A phenylalanine on one of the target's helices marked this binding site, with several binder side chains gathered around its ring. The target was a DUF2493 domain-containing protein from Methanospirillum, or possibly one domain of it, and the binder was a helical miniprotein of 78 residues. All structures and binding changes here were computed, not observed.

Target: MKKLIVTGLRTCERKDLVYAEISKYISEIGGVDEIVSGGSKGVDTYTRQYAEEHGIKFKEFTPDFQSHINAATFIRDSEMAEYGTHLLVLSNGISKESKNLIAEARSHNLQVKSVGGFEGPSESEMYRPGTVPTLY

Starting binder: SRPERIYRAVERAVERLGRMDDASESDRAFLEFVREKAERFRRANTEDSLLTLRLNLEHLARTEPDLYRLVVDAYRAQ

Folding the sequences together gives this model.
Amino acid sequence: MKKLIVTGLRTCERKDLVYAEISKYISEIGGVDEIVSGGSKGVDTYTRQYAEEHGIKFKEFTPDFQSHINAATFIRDSEMAEYGTHLLVLSNGISKESKNLIAEARSHNLQVKSVGGFEGPSESEMYRPGTVPTLY
Amino acid sequence: SRPERIYRAVERAVERLGRMDDASESDRAFLEFVREKAERFRRANTEDSLLTLRLNLEHLARTEPDLYRLVVDAYRAQ
């Protein structure tokens, strides 16, 4: 039974790329029975939409900030890693947002695949010298 | 061994916190969660189990320094 956790940048705006990588990894591992998400914006939102559109069973693990306060996200990550079998990380390769979940997944012997290059579309697709002001 | 020494320190910290009247339920749950990671490291003694423990201890130190102090004090007392 394969339960695919998908995680990544909360600032991701590339639904098409998230969809492509999810489909690609599902093909590589021979299918999945369930898709799992942490409930955040960006990659997590597109993951939920993917599961809905493809009729795949979906489970969401959201942090319980009321009960666990500062431990909430770490406890949620541990619960996801215990539940799942595979982890797909869609980030810039070294994402602070997924570091704990990756470590938990490896500790639970999940198969982990990381895909880099998930930045906003304004950096790679639209920039021309002197045409778009940057926020930095 | 280092896994055993760390586990005992966290276990002692959980016990001490359990005797403190002003400790919240969330504080107790956080240290108990760290104890779970320390136990996994003690039992498995792998780089992955150590990394999860280290990340939790770093997070504890940043967000709950008084709880982290209990662990450090217990570790040094050994």
């Amino acid at each position: 039974m394969k339960k695919l956790i998908v995680t990544g940048l909360r600032t991701c705006e590339r639904k098409d790329l998230v969809y492509a990588e999810i489909s690609k990894y599902i093909s590589e591992i021979g299918g999945v029975d369930e898709i799992v998400s942490g409930g955040s914006k960006g990659v997590d939102t597109y993951t939920r939409q993917y599961a809905e559109e493809h009729g795949i069973k979906f489970k969401e693990f959201t942090p319980d900030f009321q009960s666990h306060i500062n431990a909430a996200t770490f406890i949620r990550d541990s619960e996801m890693a215990e539940y799942g079998t595979h982890l797909l990380v869609l980030s810039n390769g070294i994402s602070k947002e997924s570091k704990n979940l990756i470590a938990e997944a490896r500790s639970h012997n999940l198969q982990v695949k990381s895909v880099g290059g998930f930045e906003g579309p304004s950096e790679s697709e639209m920039y021309r010298p002197g045409t778009v002001p940057t926020l930095y | 061994s280092r896994p055993e020494r760390i586990y005992r320190a966290v276990e002692r910290a959980v016990e001490r916190l359990g005797r403190m009247d002003d400790a919240s339920e969330s504080d107790r749950a956080f240290l108990e969660f760290v104890r779970e990671k320390a136990e996994r490291f003690r039992r498995a003694n792998t780089e992955d189990s150590l990394l999860t423990l280290r990340l939790n201890l770093e997070h504890l130190a940043r967000t709950e320094p008084d709880l982290y102090r209990l662990v450090v004090d217990a570790y040094r007392a050994q």

Each variant was made from the running best, initially the starting binder, and compared with it. Every swap was in the binder.

## Variant 1: position 48

Asp48→Arg was a large predicted setback. Asp48, on the binder's third helix, had rested against target Arg106 and Ser107, but the variant found no reliable binding orientation. Placing a positive charge beside Arg106 may have caused repulsion.

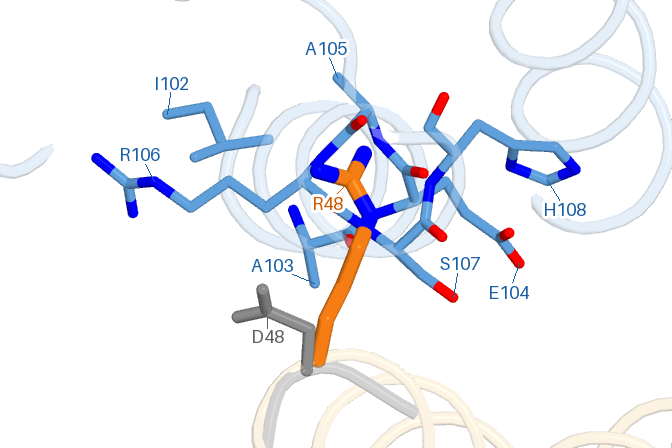
Asp48→Arg overlaid on the earlier pose near target Arg106 and Ser107, with the old side chain gray, the new one orange and target residues blue. Each close-up shows one of several predicted models, with close polar atoms joined by dashes; the text counts only contacts that most of the models share.

## Variant 2: positions 40 and 55

Versus the running best, Arg40→Gln/Leu55→Arg was predicted to bind far worse. Arg40, on the second helix, had hydrogen-bonded to target Ser107 and touched His108, while Leu55, on the third, lay against target Lys99. No convincing complex emerged. Glutamine's shorter reach or arginine's charge beside Lys99 could have been responsible.

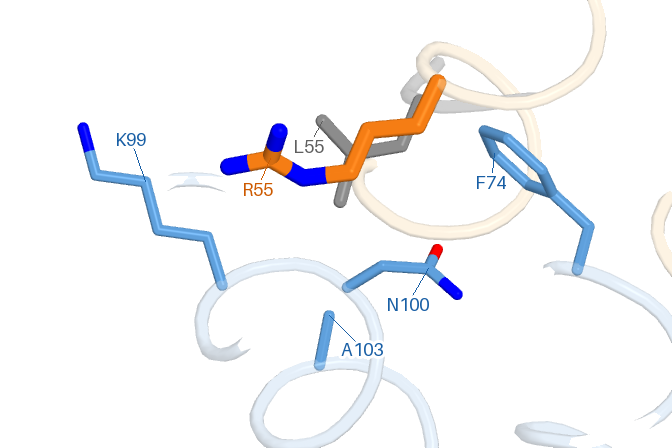
Leu55→Arg with target Phe74, Lys99, Asn100 and Ala103.

## Variant 3: position 30

Phe30→Met sharply lowered predicted affinity. The second-helix ring had covered target Asn70 and Ala71, and without it the binder's placement became uncertain. Methionine is also hydrophobic, but probably made a poor substitute for a flat, rigid surface.

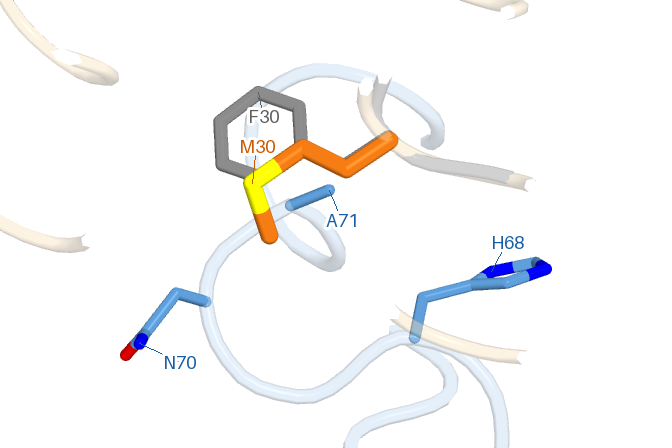
Phe30→Met overlaid on the earlier pose near target His68, Asn70 and Ala71.

## Variant 4: position 59

His59→Val came out as a major setback in the model. From the third helix, histidine had hydrogen-bonded to the backbone of target Asn70 and leaned on Phe74. The valine variant could not be placed with confidence, perhaps because a short, branched, nonpolar side chain fitted this spot badly.

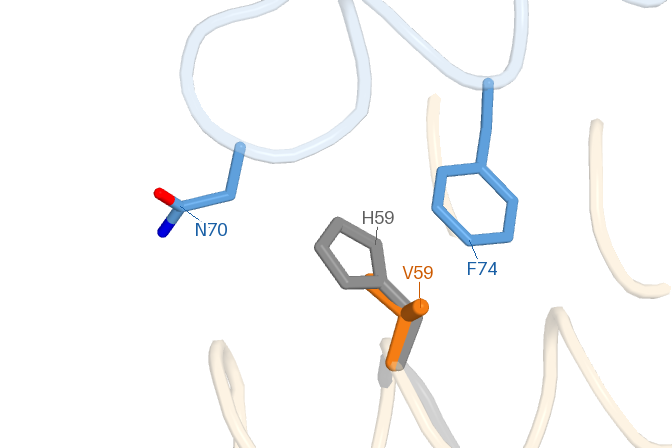
His59→Val overlaid on the earlier pose near target Asn70 and Phe74.

## Variant 5: positions 51 and 56

Leu51→Pro/Asn56→Asp was expected to bind much less well than the running best. These third-helix residues had touched target Ala103 and Phe74, respectively. The binder now sat differently, with Pro51 lacking a consistent partner and Asp56 near the like charge of target Glu60. Helix distortion or the added charge might have contributed.

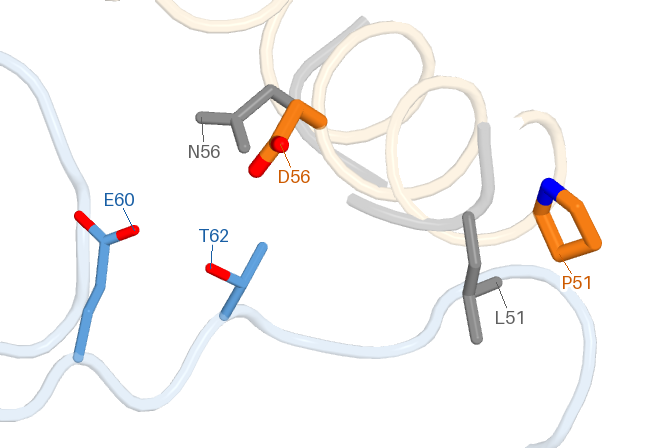
Leu51→Pro/Asn56→Asp near target Glu60 and Thr62, with the old binder overlaid on the new pose.

## Variant 6: positions 33 and 55

Phe33→Ile/Leu55→Val cut computed affinity steeply. Phe33, on the second helix, had spanned target Phe74, Ile75 and Ser78, and Leu55 had met Lys99. With both side chains smaller, no dependable arrangement appeared, possibly because the interface was left underfilled.

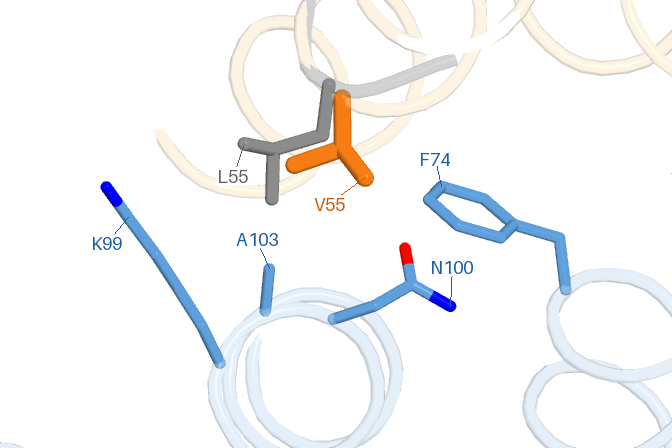
Leu55→Val overlaid on the earlier pose near target Phe74, Lys99, Asn100 and Ala103.

## Variant 7: positions 40 and 48

For Arg40→Gln/Asp48→Asn, the prediction was a severe setback. Gln40 only grazed target Ser107, losing arginine's hydrogen bonds and its contact with His108. Asn48 still met Arg106 and Ser107, though without a negative charge. Either loss could have mattered, despite new contacts from binder Arg54 to target Val132 and binder Tyr75 to target Leu135.

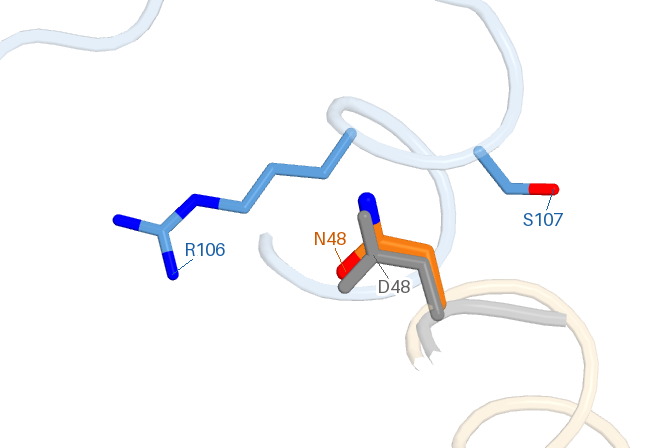
Asp48→Asn near target Arg106 and Ser107, with the old binder overlaid on the new pose.

## Variant 8: position 26

Against the running best, Ser26→Asn bound worse in the model. The second-helix serine had touched target Ile69. Asparagine kept that contact, reached His68 and hydrogen-bonded to the backbone of Ser67 and His68. These gains did not explain the result, although burying a polar group can cost more than its new bonds repay.

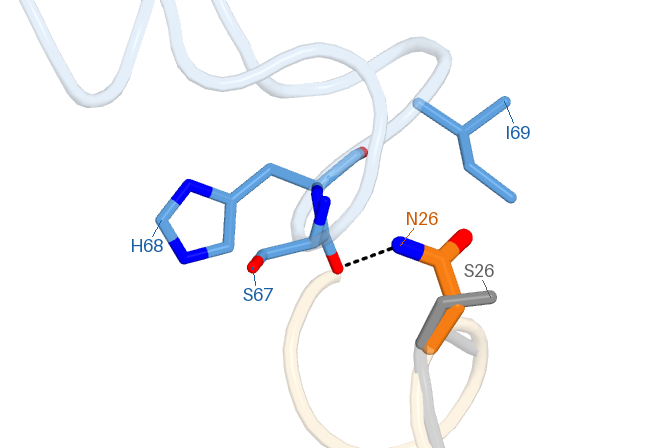
Ser26→Asn near target Ser67, His68 and Ile69, with the old binder overlaid on the new pose.

## Variant 9: position 52

Thr52→Ile lowered predicted affinity. Both side chains sat on the third helix against target Ala103 and Glu104. Nearby, binder Arg40 gained a salt bridge to Glu104, Leu55 reached Phe74, and Asp48 shifted from Ser107 toward Ala103. The contacts offered no clear cause, though threonine's hydroxyl may have suited the charged neighborhood better.

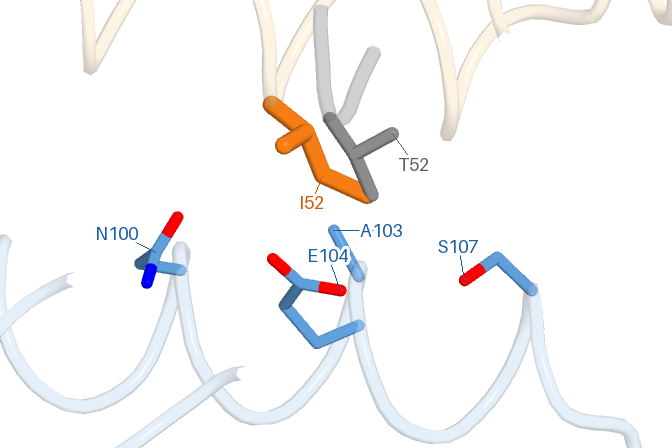
Thr52→Ile with target Asn100, Ala103, Glu104 and Ser107.

## Variant 10: position 33

Phe33→Ile, on its own, was a large computed setback. Isoleucine kept target Ile75 but lost Phe74 and Ser78, and new contacts at target His68 and Glu104 did not compensate. The ring's breadth seemed to matter, and this swap alone could have accounted for variant 6.

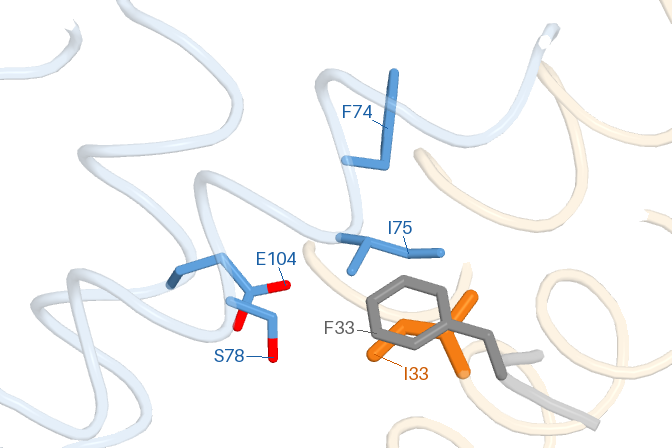
Phe33→Ile with target Phe74, Ile75, Ser78 and Glu104.

## Variant 11: position 37

Relative to the running best, Lys37→Tyr had far weaker predicted binding. The second-helix lysine had hydrogen-bonded to target Ser78 and formed a salt bridge with Glu104. Tyrosine left the complex poorly defined, plausibly because a bulky, neutral ring could not replace that flexible, charged link.

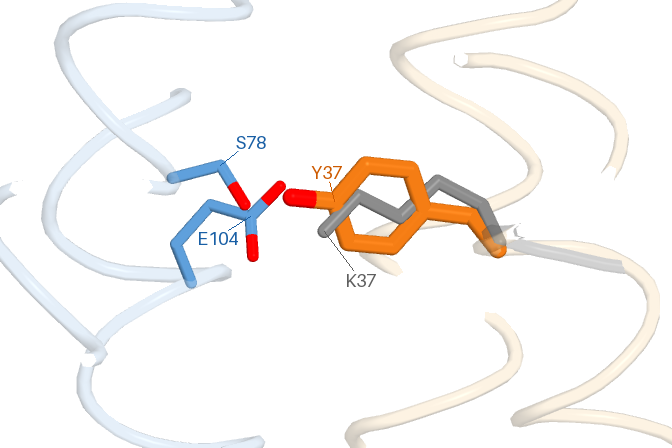
Lys37→Tyr overlaid on the earlier pose near target Ser78 and Glu104.

## Variant 12: position 59

His59→Asn raised predicted affinity and became the running best. Like histidine, asparagine hydrogen-bonded to the backbone of target Asn70 and touched Phe74, so the contacts did not explain the gain. Its compact amide may have fitted more easily while keeping the polarity that valine lacked.

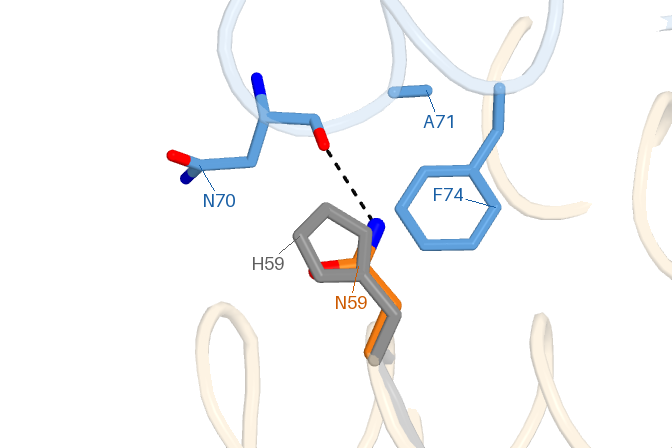
His59→Asn near target Asn70, Ala71 and Phe74, with the old binder overlaid on the new pose.

## Variant 13: positions 54 and 59

Arg54→Lys/Asn59→Val amounted to a major predicted setback, with no trustworthy placement of the binder. Arg54, on the third helix, had only brushed target Tyr127 and Tyr136, whereas Asn59 had engaged Asn70 and Phe74. Given variant 4, valine was the likelier cause, although the lysine was never tested alone.

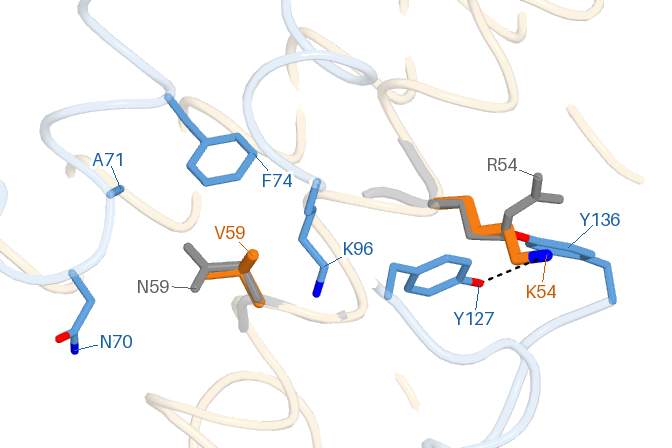
Arg54→Lys/Asn59→Val with target Asn70, Phe74, Tyr127 and Tyr136.

## Variant 14: position 63

Compared with the running best, Thr63→Gln was modelled to bind far worse. At the end of the third helix, both residues touched target Asn70, leaving the drop unexplained by contacts. The longer side chain may have been harder to accommodate.

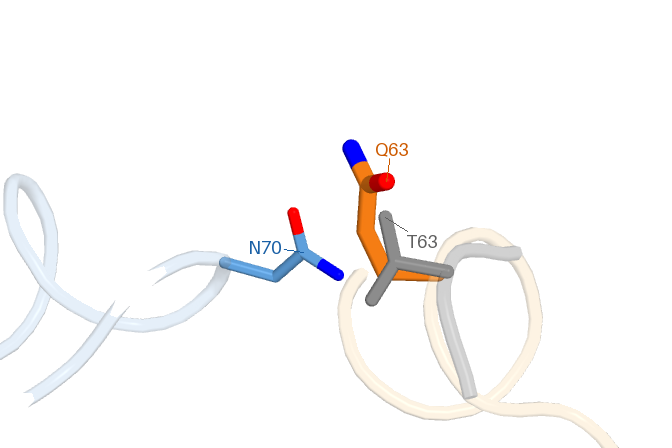
Thr63→Gln beside target Asn70.

## Variant 15: position 75

Tyr75→Phe left predicted affinity about the same and was not kept. The fourth-helix ring still lay against target Leu135, but its hydrogen bond to that residue's backbone was gone. The hydroxyl apparently added little.

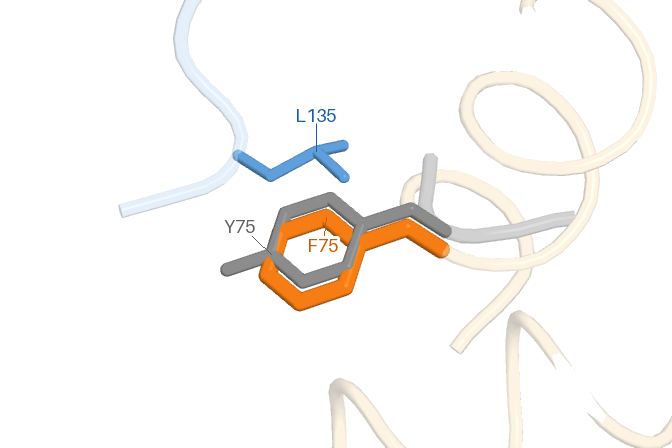
Tyr75→Phe beside target Leu135.

## Variant 16: positions 6 and 56

Ile6→Leu/Asn56→Pro was a predicted improvement and became the running best. On the first helix, Leu6 retained isoleucine's contact with target Tyr136 and added Leu135, while Pro56 met Phe74 as asparagine had. Binder Phe30 also reached Phe74 and binder Val72 reached Leu135, although Asn59 lost its hydrogen bond to Asn70. Fuller hydrophobic packing may have outweighed that loss, but neither swap could be credited individually.

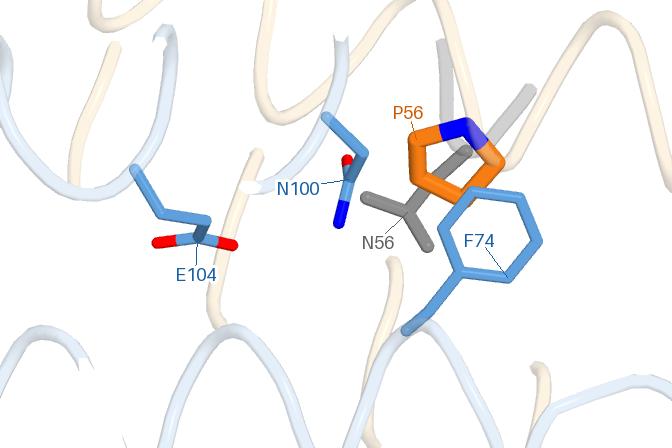
Asn56→Pro with target Phe74, Asn100 and Glu104.

## What the target wants

The best design overall carried Ile6→Leu/Asn56→Pro/His59→Asn. It was predicted to bind better than the starting binder, with a confidently modelled interface.

Final binder: SRPERLYRAVERAVERLGRMDDASESDRAFLEFVREKAERFRRANTEDSLLTLRLPLENLARTEPDLYRLVVDAYRAQ

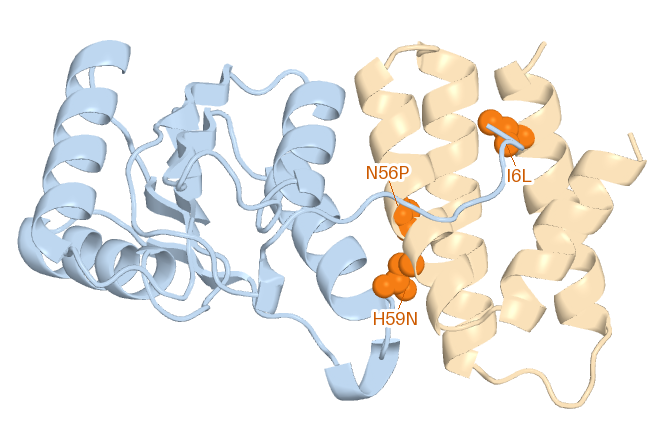
The final complex, with the target pale blue, the binder pale orange and side chains that differ from the start as orange spheres.

The predictions favored surrounding target Phe74 with aromatic rings at binder positions 30 and 33 and a compact polar residue at 59. Proline at 56 did well together with leucine at 6, which joined binder Val72 and a ring at 75 against target Leu135.

On the polar side, they favored binder Lys37 linking target Ser78 and Glu104, and Asp48 beside target Arg106. Binder Arg40, hydrogen-bonded to target Ser107, and the leucines at 51 and 55 also looked worth keeping, though they were changed only in pairs.

They disfavored methionine at binder position 30, isoleucine at 33, tyrosine at 37, arginine at 48 and valine at 59. They also argued against enlarging binder Ser26, Thr52 or Thr63, where the bigger side chains tried did worse even when they kept or added contacts.